The starting design is a 126-residue nanobody, modelled against a GIY-YIG domain-containing protein from unclassified Candidatus Aminicenantes. All structures and binding effects described here are inferred by computation, and none has been observed in an experiment.

Target sequence: MMGFTRWGYYFYGPFSDLDELSDTPGVYVLLCEIGKNILDVGESENVRARVKNHERSDCWRENCFGAIIYSVTYILDEEERRELEKRIRESERVACGER

Starting nanobody: EVQLLESGGGLVQAGDSLRLSCAASGRTISKLVVGWFRQAPGKEREFVAAIIWSDGTTYYADSVKGRFTISRDNAKNTVYLQMNSLKPEDTAIYYCAAGYTINPYGTSPPEAYRYWGQGTQVTVSS

The two are predicted to dock like this:
Amino acid sequence: MMGFTRWGYYFYGPFSDLDELSDTPGVYVLLCEIGKNILDVGESENVRARVKNHERSDCWRENCFGAIIYSVTYILDEEERRELEKRIRESERVACGER
Amino acid sequence: EVQLLESGGGLVQAGDSLRLSCAASGRTISKLVVGWFRQAPGKEREFVAAIIWSDGTTYYADSVKGRFTISRDNAKNTVYLQMNSLKPEDTAIYYCAAGYTINPYGTSPPEAYRYWGQGTQVTVSS
Repeated sequence: MMGFTRWGYYFYGPFSDLDELSDTPGVYVLLCEIGKNILDVGESENVRARVKNHERSDCWRENCFGAIIYSVTYILDEEERRELEKRIRESERVACGER
Repeated sequence: EVQLLESGGGLVQAGDSLRLSCAASGRTISKLVVGWFRQAPGKEREFVAAIIWSDGTTYYADSVKGRFTISRDNAKNTVYLQMNSLKPEDTAIYYCAAGYTINPYGTSPPEAYRYWGQGTQVTVSS
């Protein structure tokens, strides 16, 4: 079991295969393997489904040399997921989906 | 901001039962996943059981399935671990732990839990 602690939560990954993500509520963070820059962050009731069919995938490819890697923390509570997503976007440079 | 206090440990004979309690205090208790880990001398801390506070979903390590039951009492903000058919290999310090994450890949690592109690000793003699 591989993972890391960041932003106050334990994340699984990073995975090189998006199919290793689970159809489970959580917060995903996509990184470029080269440079470790953050491409995107979001929350979903179903992380794997969300990432697999994400409308910003062209932005991810445009901002990453090499492989995209996937990390995730699974959180049942929607308010906790939204607050974590906001914390990451406010504290990190996120290439895609800026709000 | 969450504090956990274990109780109920002790010395028992093989085959006996024992119930551990974990009293939780602090805010956002209803959002917690609460679990039990144990650590025998010279071994790594291992997952025993967990419960999602909000809906009561439970998880068990294979080594304790059918013998241990995790439950919670919302009125007392307390999680219980009922340990039946105890064996000498169940001897360990038992820790209560809590956090906000779930693990769909299997049993949770200790790193997934944010808050920890002090531990309570369970000793099972043959």

Residues are numbered sequentially along each chain, without an antibody numbering scheme. The nanobody meets the target mainly through CDR3. Binder I102 pairs its backbone with that of target Y74, binder P104 rests against target S22, T24 and Y74, and binder Y105 lies among target Y12, F15 and Y74. Binder P109, E111 and A112 gather around target Y10, while K31 in CDR1 forms salt bridges with target D77 and E79. Every edit is made to the nanobody and judged against the current lead, which at first is this design.

What does E111L, a swap of acid for hydrocarbon in CDR3, do in the first trial?

Result: The variant is expected to be a weaker binder. Glutamate and leucine both lie against target Y10, so the contacts do not explain the loss. The position may be exposed enough to prefer a side chain that water can solvate.

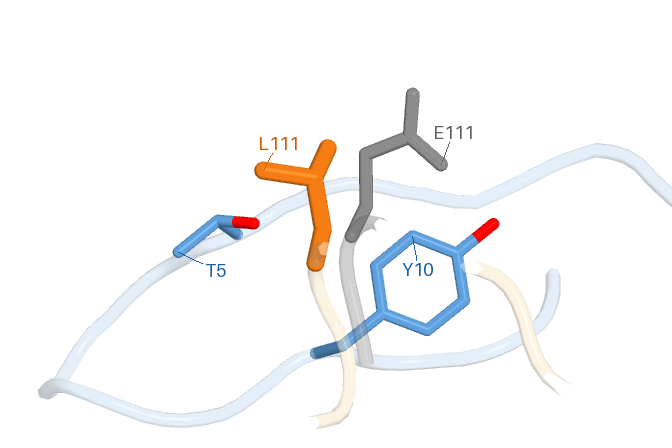
E111L is shown near target T5 and Y10, with the old side chain in gray, the new one in orange and target residues in blue. Each close-up shows one of several predicted models, with close polar atoms joined by dashes; a bond that most other predictions lack is treated as absent in the text.

What happens when R114I replaces a long, charged CDR3 side chain with a short, branched one?

Result: Predicted binding is about the same, and the edit is not kept. Arginine donates a hydrogen bond to the backbone of target G8, whereas isoleucine only grazes that residue. The bond apparently adds little, perhaps because water can take its place.

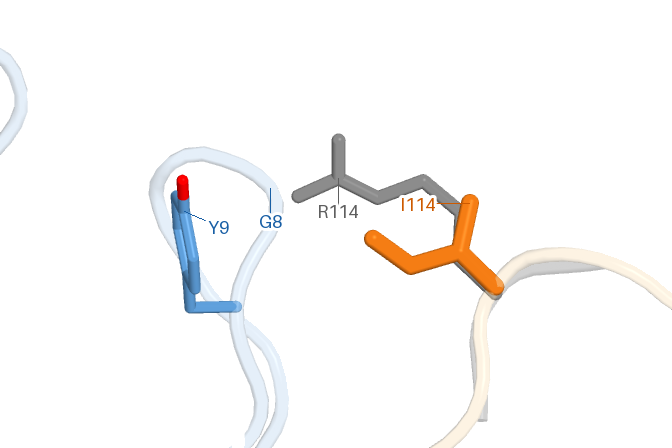
R114I is shown with target G8 and Y9.

How does the complex respond to T101Q, which lengthens a polar side chain in CDR3?

Result: The edit is predicted to stabilize the complex and becomes part of the current lead. Threonine leans on target Y9. Glutamine keeps that contact, reaches target Y10, and hydrogen-bonds to the Y10 backbone and to target T73. Its longer reach and amide tip seem to suit these strands, outweighing the contact that binder A112 loses with Y10.

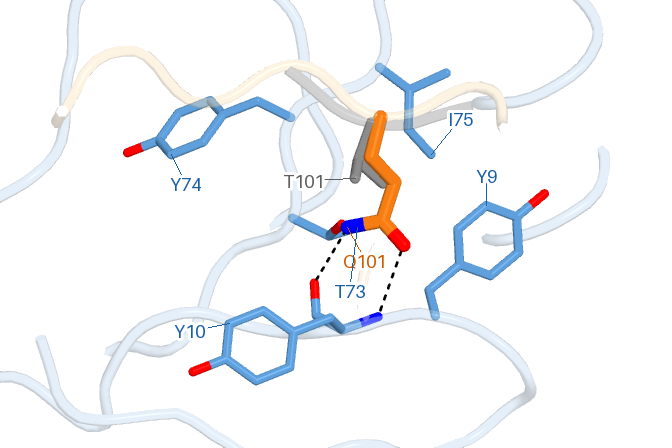
T101Q is shown among target Y9, Y10, T73, Y74 and I75.

And if Q101I makes the same position hydrophobic?

Result: A weaker binder is expected, so glutamine stays. Isoleucine still touches target Y9 and Y10, but cannot hydrogen-bond to the Y10 backbone or T73. Nearby, binder I102 gains target L76 and binder A112 regains Y10, while binder P104 leaves target T24. Together with the threonine comparison, this suggests that glutamine's hydrogen bonds give it the advantage.

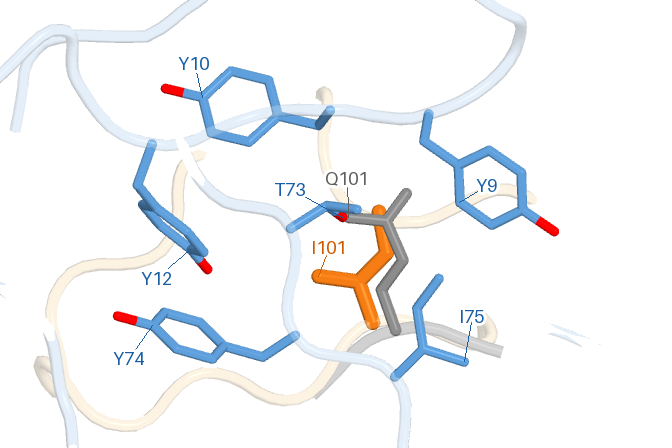
Q101I is shown with target Y9, Y10, Y12 and T73.

One residue along, what follows from the positive charge of I102K?

Result: This edit is predicted to destabilize the complex severely. Isoleucine sits against target T24 and Y74 and shares a backbone hydrogen bond with Y74. With lysine, no reliable binding arrangement emerges, so its contacts cannot be described. Placing a charge against this largely nonpolar patch is a plausible cause.

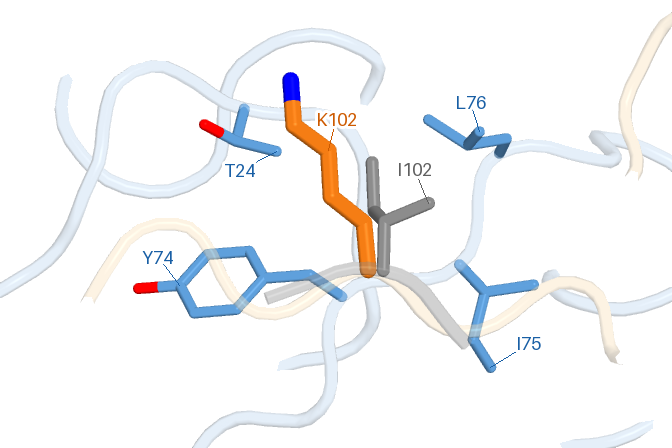
I102K is shown beside target T24, Y74, I75 and L76.

What does N103P bring, with a ring that restricts the CDR3 backbone?

Result: This variant is expected to be a stronger binder, and it becomes the current lead. Asparagine touches and hydrogen-bonds to target Y12, which proline merely brushes. Around it, however, binder I102 gains target L76, binder P104 moves from target T24 to Y12, and binder T107 forms a backbone hydrogen bond to Y12. Binder E111 leaves target Y10. Proline probably helps by shaping the loop so that its neighbours fit better.

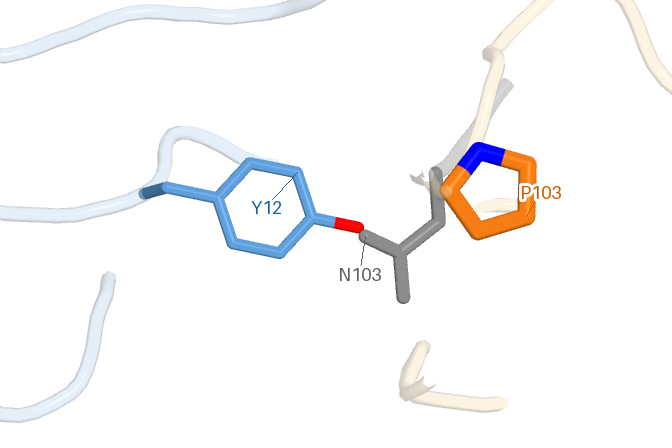
N103P is shown next to target Y12.

Over in CDR2, what is the effect of T57I?

Result: No appreciable change in binding is predicted, and threonine is retained. Neither side chain makes a lasting contact with the target, so the added hydrophobic surface has no evident partner.

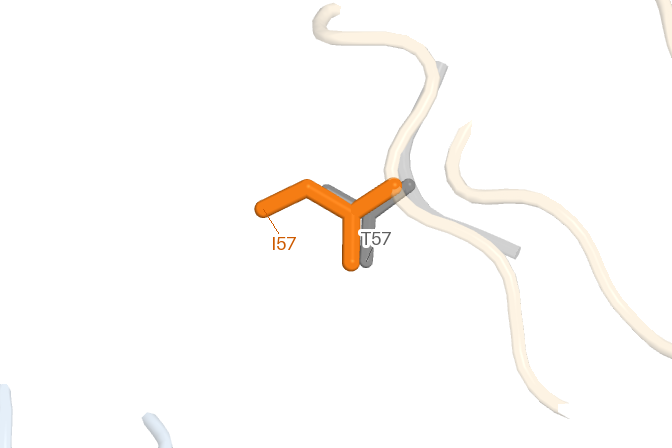
T57I is shown with no target residue close enough to draw.

Back in CDR3, how does the large aromatic ring of R114W fare?

Result: The complex is predicted to be about as stable as before, so the current lead stands. Arginine by now only skims target G8, Y9 and E80, while tryptophan settles against Y9. Binder P104 trades target Y12 for T24, and binder Y105 reaches target M1. With isoleucine also neutral, position 114 appears tolerant of quite different chemistry.

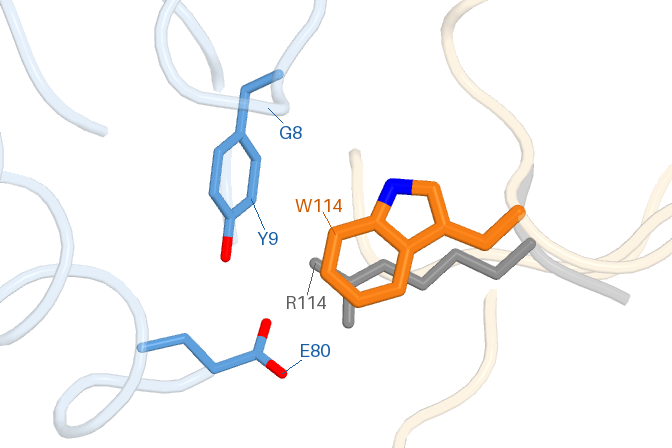
R114W is shown with target G8, Y9 and E80.

What happens when P104L exchanges a CDR3 proline for leucine?

Result: Expect a much weaker binder. Proline nestles against target Y12, S22 and Y74. Leucine lies against T24 and Y74 instead, and even a new backbone hydrogen bond to Y12 and a contact between binder Y105 and target M1 do not compensate. Proline's compact shape or its restraint on the backbone may be what is missed.

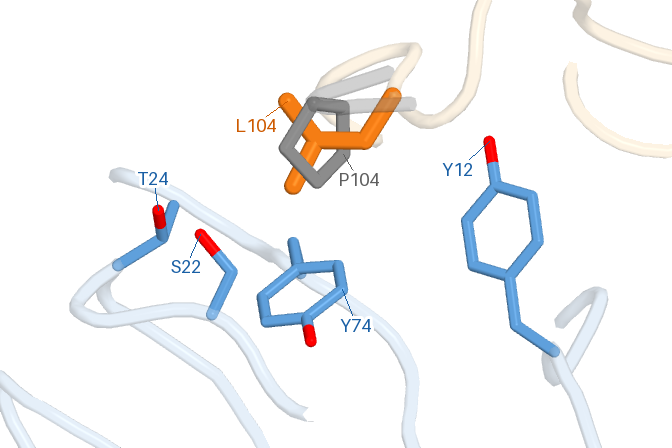
P104L is shown among target Y12, S22, T24 and Y74.

With acidic target E20 close by, what does Y105R do?

Result: Arginine is predicted to destabilize the complex. Tyrosine contacts target Y12, F15, S22 and Y74, and hydrogen-bonds to Y74 and the E20 backbone. Arginine keeps the bond to that backbone, adds a salt bridge to E20 and touches target M1, but leaves the aromatic cluster. Binder P109 and E111 gain contacts, while binder P104 loses S22 and binder T107 loses its bond to Y12. The salt bridge seems a poor exchange for a well-seated ring.

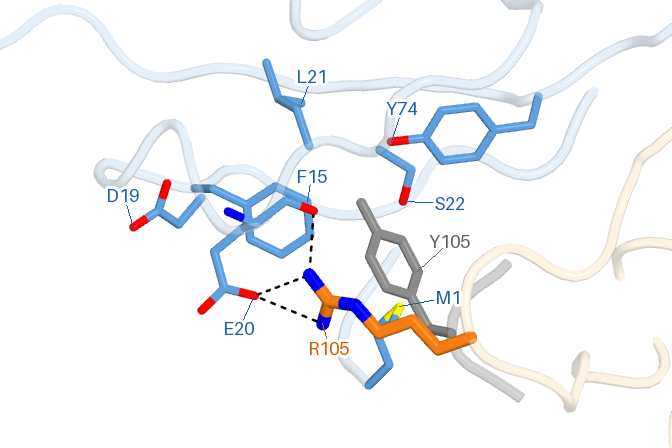
Y105R is shown with target M1, F15, E20, S22 and Y74.

What does proline do at the backbone pairing, in I102P?

Result: A large destabilization of the complex is predicted. Proline still touches target Y74 and L76, but loses T24 and the backbone hydrogen bond with Y74. Binder T107 also loses its bond to target Y12, despite small gains for binder P104 and Y105. Proline has no backbone NH to donate, which likely matters here. Since lysine has one and also fares badly, the position seems to need both that group and a suitable nonpolar side chain.

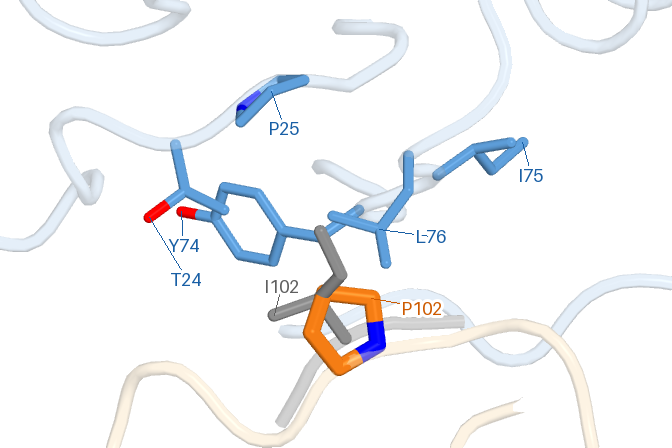
I102P is shown beside target T24, P25, Y74 and L76.

How does P104I, with its branch close to the backbone, compare with proline?

Result: It is expected to be a weaker binder. Like leucine, isoleucine touches target T24 and Y74 in place of proline's seat among Y12, S22 and Y74. Binder I102 also loses T24. Hydrophobic character alone does not appear to reproduce proline's fit.

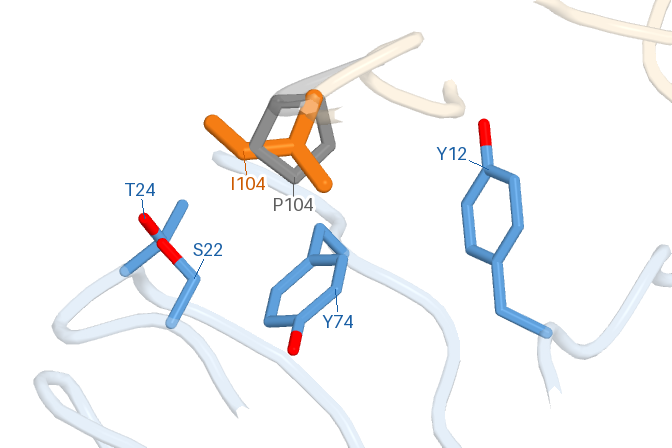
P104I is shown among target Y12, S22, T24 and Y74.

Further along CDR3, what comes of P109I?

Result: The prediction is a less stable complex. Both residues rest on target Y10, but the surroundings shift. Binder I102, P104 and Y105 pick up target I75, T24 and M1 respectively, while binder P104 and T107 lose their interactions with target Y12. This proline may hold the loop in position over Y12.

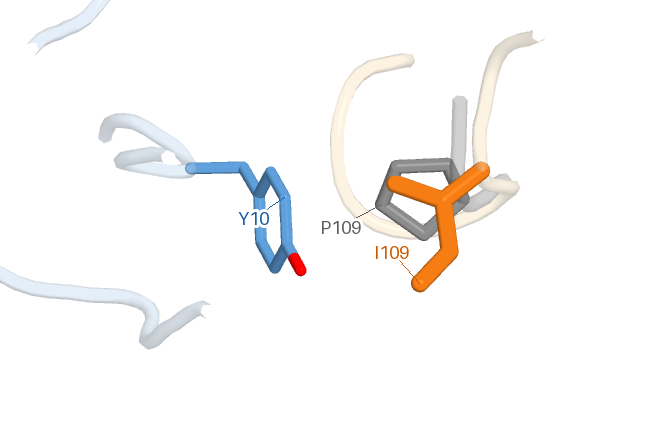
P109I is shown against target Y10.

In CDR1, what difference does the extra carbon of V33I make?

Result: The edit is predicted to stabilize the complex and joins the current lead. Valine has no persistent target contact, whereas isoleucine just reaches target L76, and binder Y105 gains target M1. These modest changes do not fully explain the gain, though slightly better filling beside nonpolar L76 may contribute.

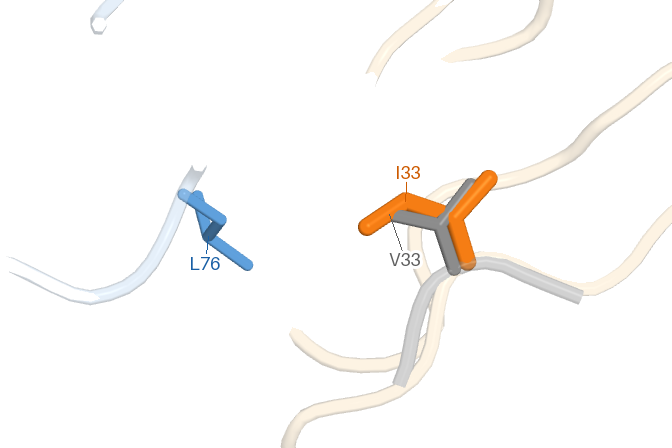
V33I is shown near target L76.

What happens when P104F brings an aromatic ring to the target's aromatic cluster?

Result: The variant is expected to be a far weaker binder. Phenylalanine keeps proline's contacts with target Y12, S22 and Y74 and adds F15. But binder Y105 loses Y12, F15 and its bond to the target E20 backbone, which new contacts from binder K31 and E111 do not offset. The ring seems to displace its neighbour. As with leucine and isoleucine, a larger residue lacking proline's restraint suits this spot poorly.

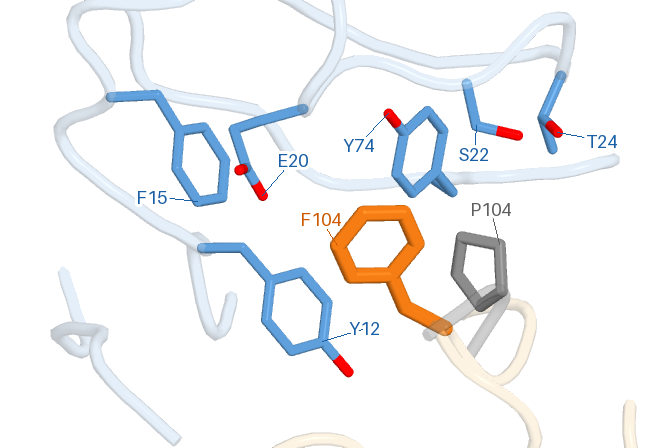
P104F is shown with target Y12, F15, E20, S22 and Y74.

How does S108H, which enlarges a small CDR3 residue, turn out?

Result: Histidine is predicted to destabilize the complex, so serine remains. Serine lightly touches target Y12, and histidine makes only glancing contact with target Y10 and Y12. The contacts give no clear reason for the loss.

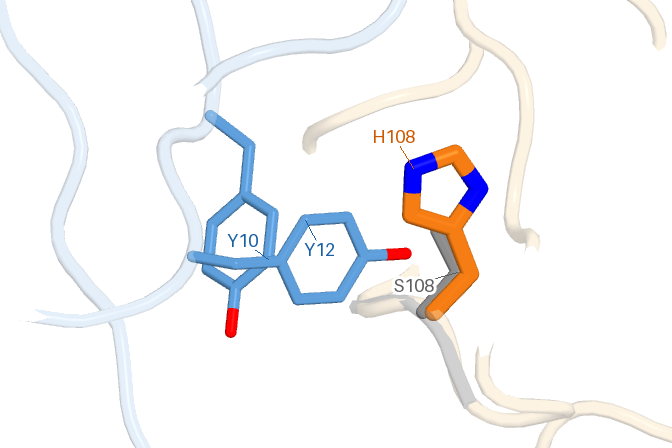
S108H is shown near target Y10 and Y12.

The best design overall carries V33I/T101Q/N103P. It is expected to be a much stronger binder than the starting nanobody, and its interface is modelled with confidence.

Final nanobody: EVQLLESGGGLVQAGDSLRLSCAASGRTISKLIVGWFRQAPGKEREFVAAIIWSDGTTYYADSVKGRFTISRDNAKNTVYLQMNSLKPEDTAIYYCAAGYQIPPYGTSPPEAYRYWGQGTQVTVSS

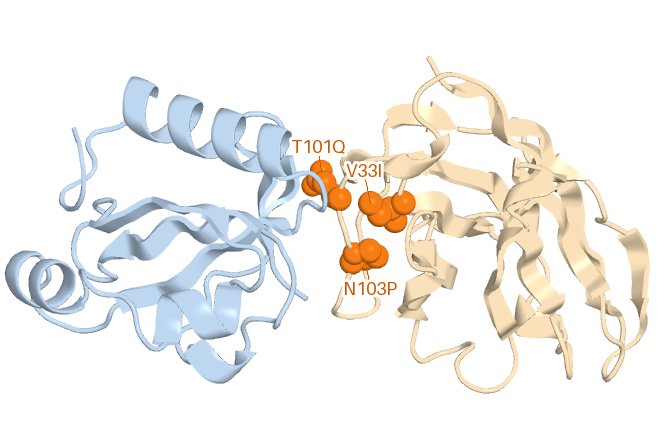
The whole final complex is shown with the target in pale blue, the binder in pale orange and the side chains that differ from the start as orange spheres.

What, then, does this target want from a binder? The predictions favor a well-shaped CDR3 laid across target Y9, Y10, Y12 and Y74. They favor glutamine at binder position 101, bonding to target T73 and the Y10 backbone, and isoleucine at 102, covering target T24 and L76 while pairing its backbone with Y74. Proline is preferred at binder positions 103, 104 and 109, probably in part for loop shape, and tyrosine at 105 fills the cluster of target Y12, F15 and Y74. Binder T107 adds a backbone bond to Y12. In CDR1, isoleucine is favored at 33, and K31 keeps its salt bridge to target D77.

Binder positions 57 and 114 appear indifferent to the edits tried. The predictions argue most strongly against lysine or proline at 102 and larger side chains at 104, and also against isoleucine at 101 or 109, arginine at 105, histidine at 108 and leucine at 111. A new contact seems worthwhile here only when the loop's fit against the target's tyrosines is preserved.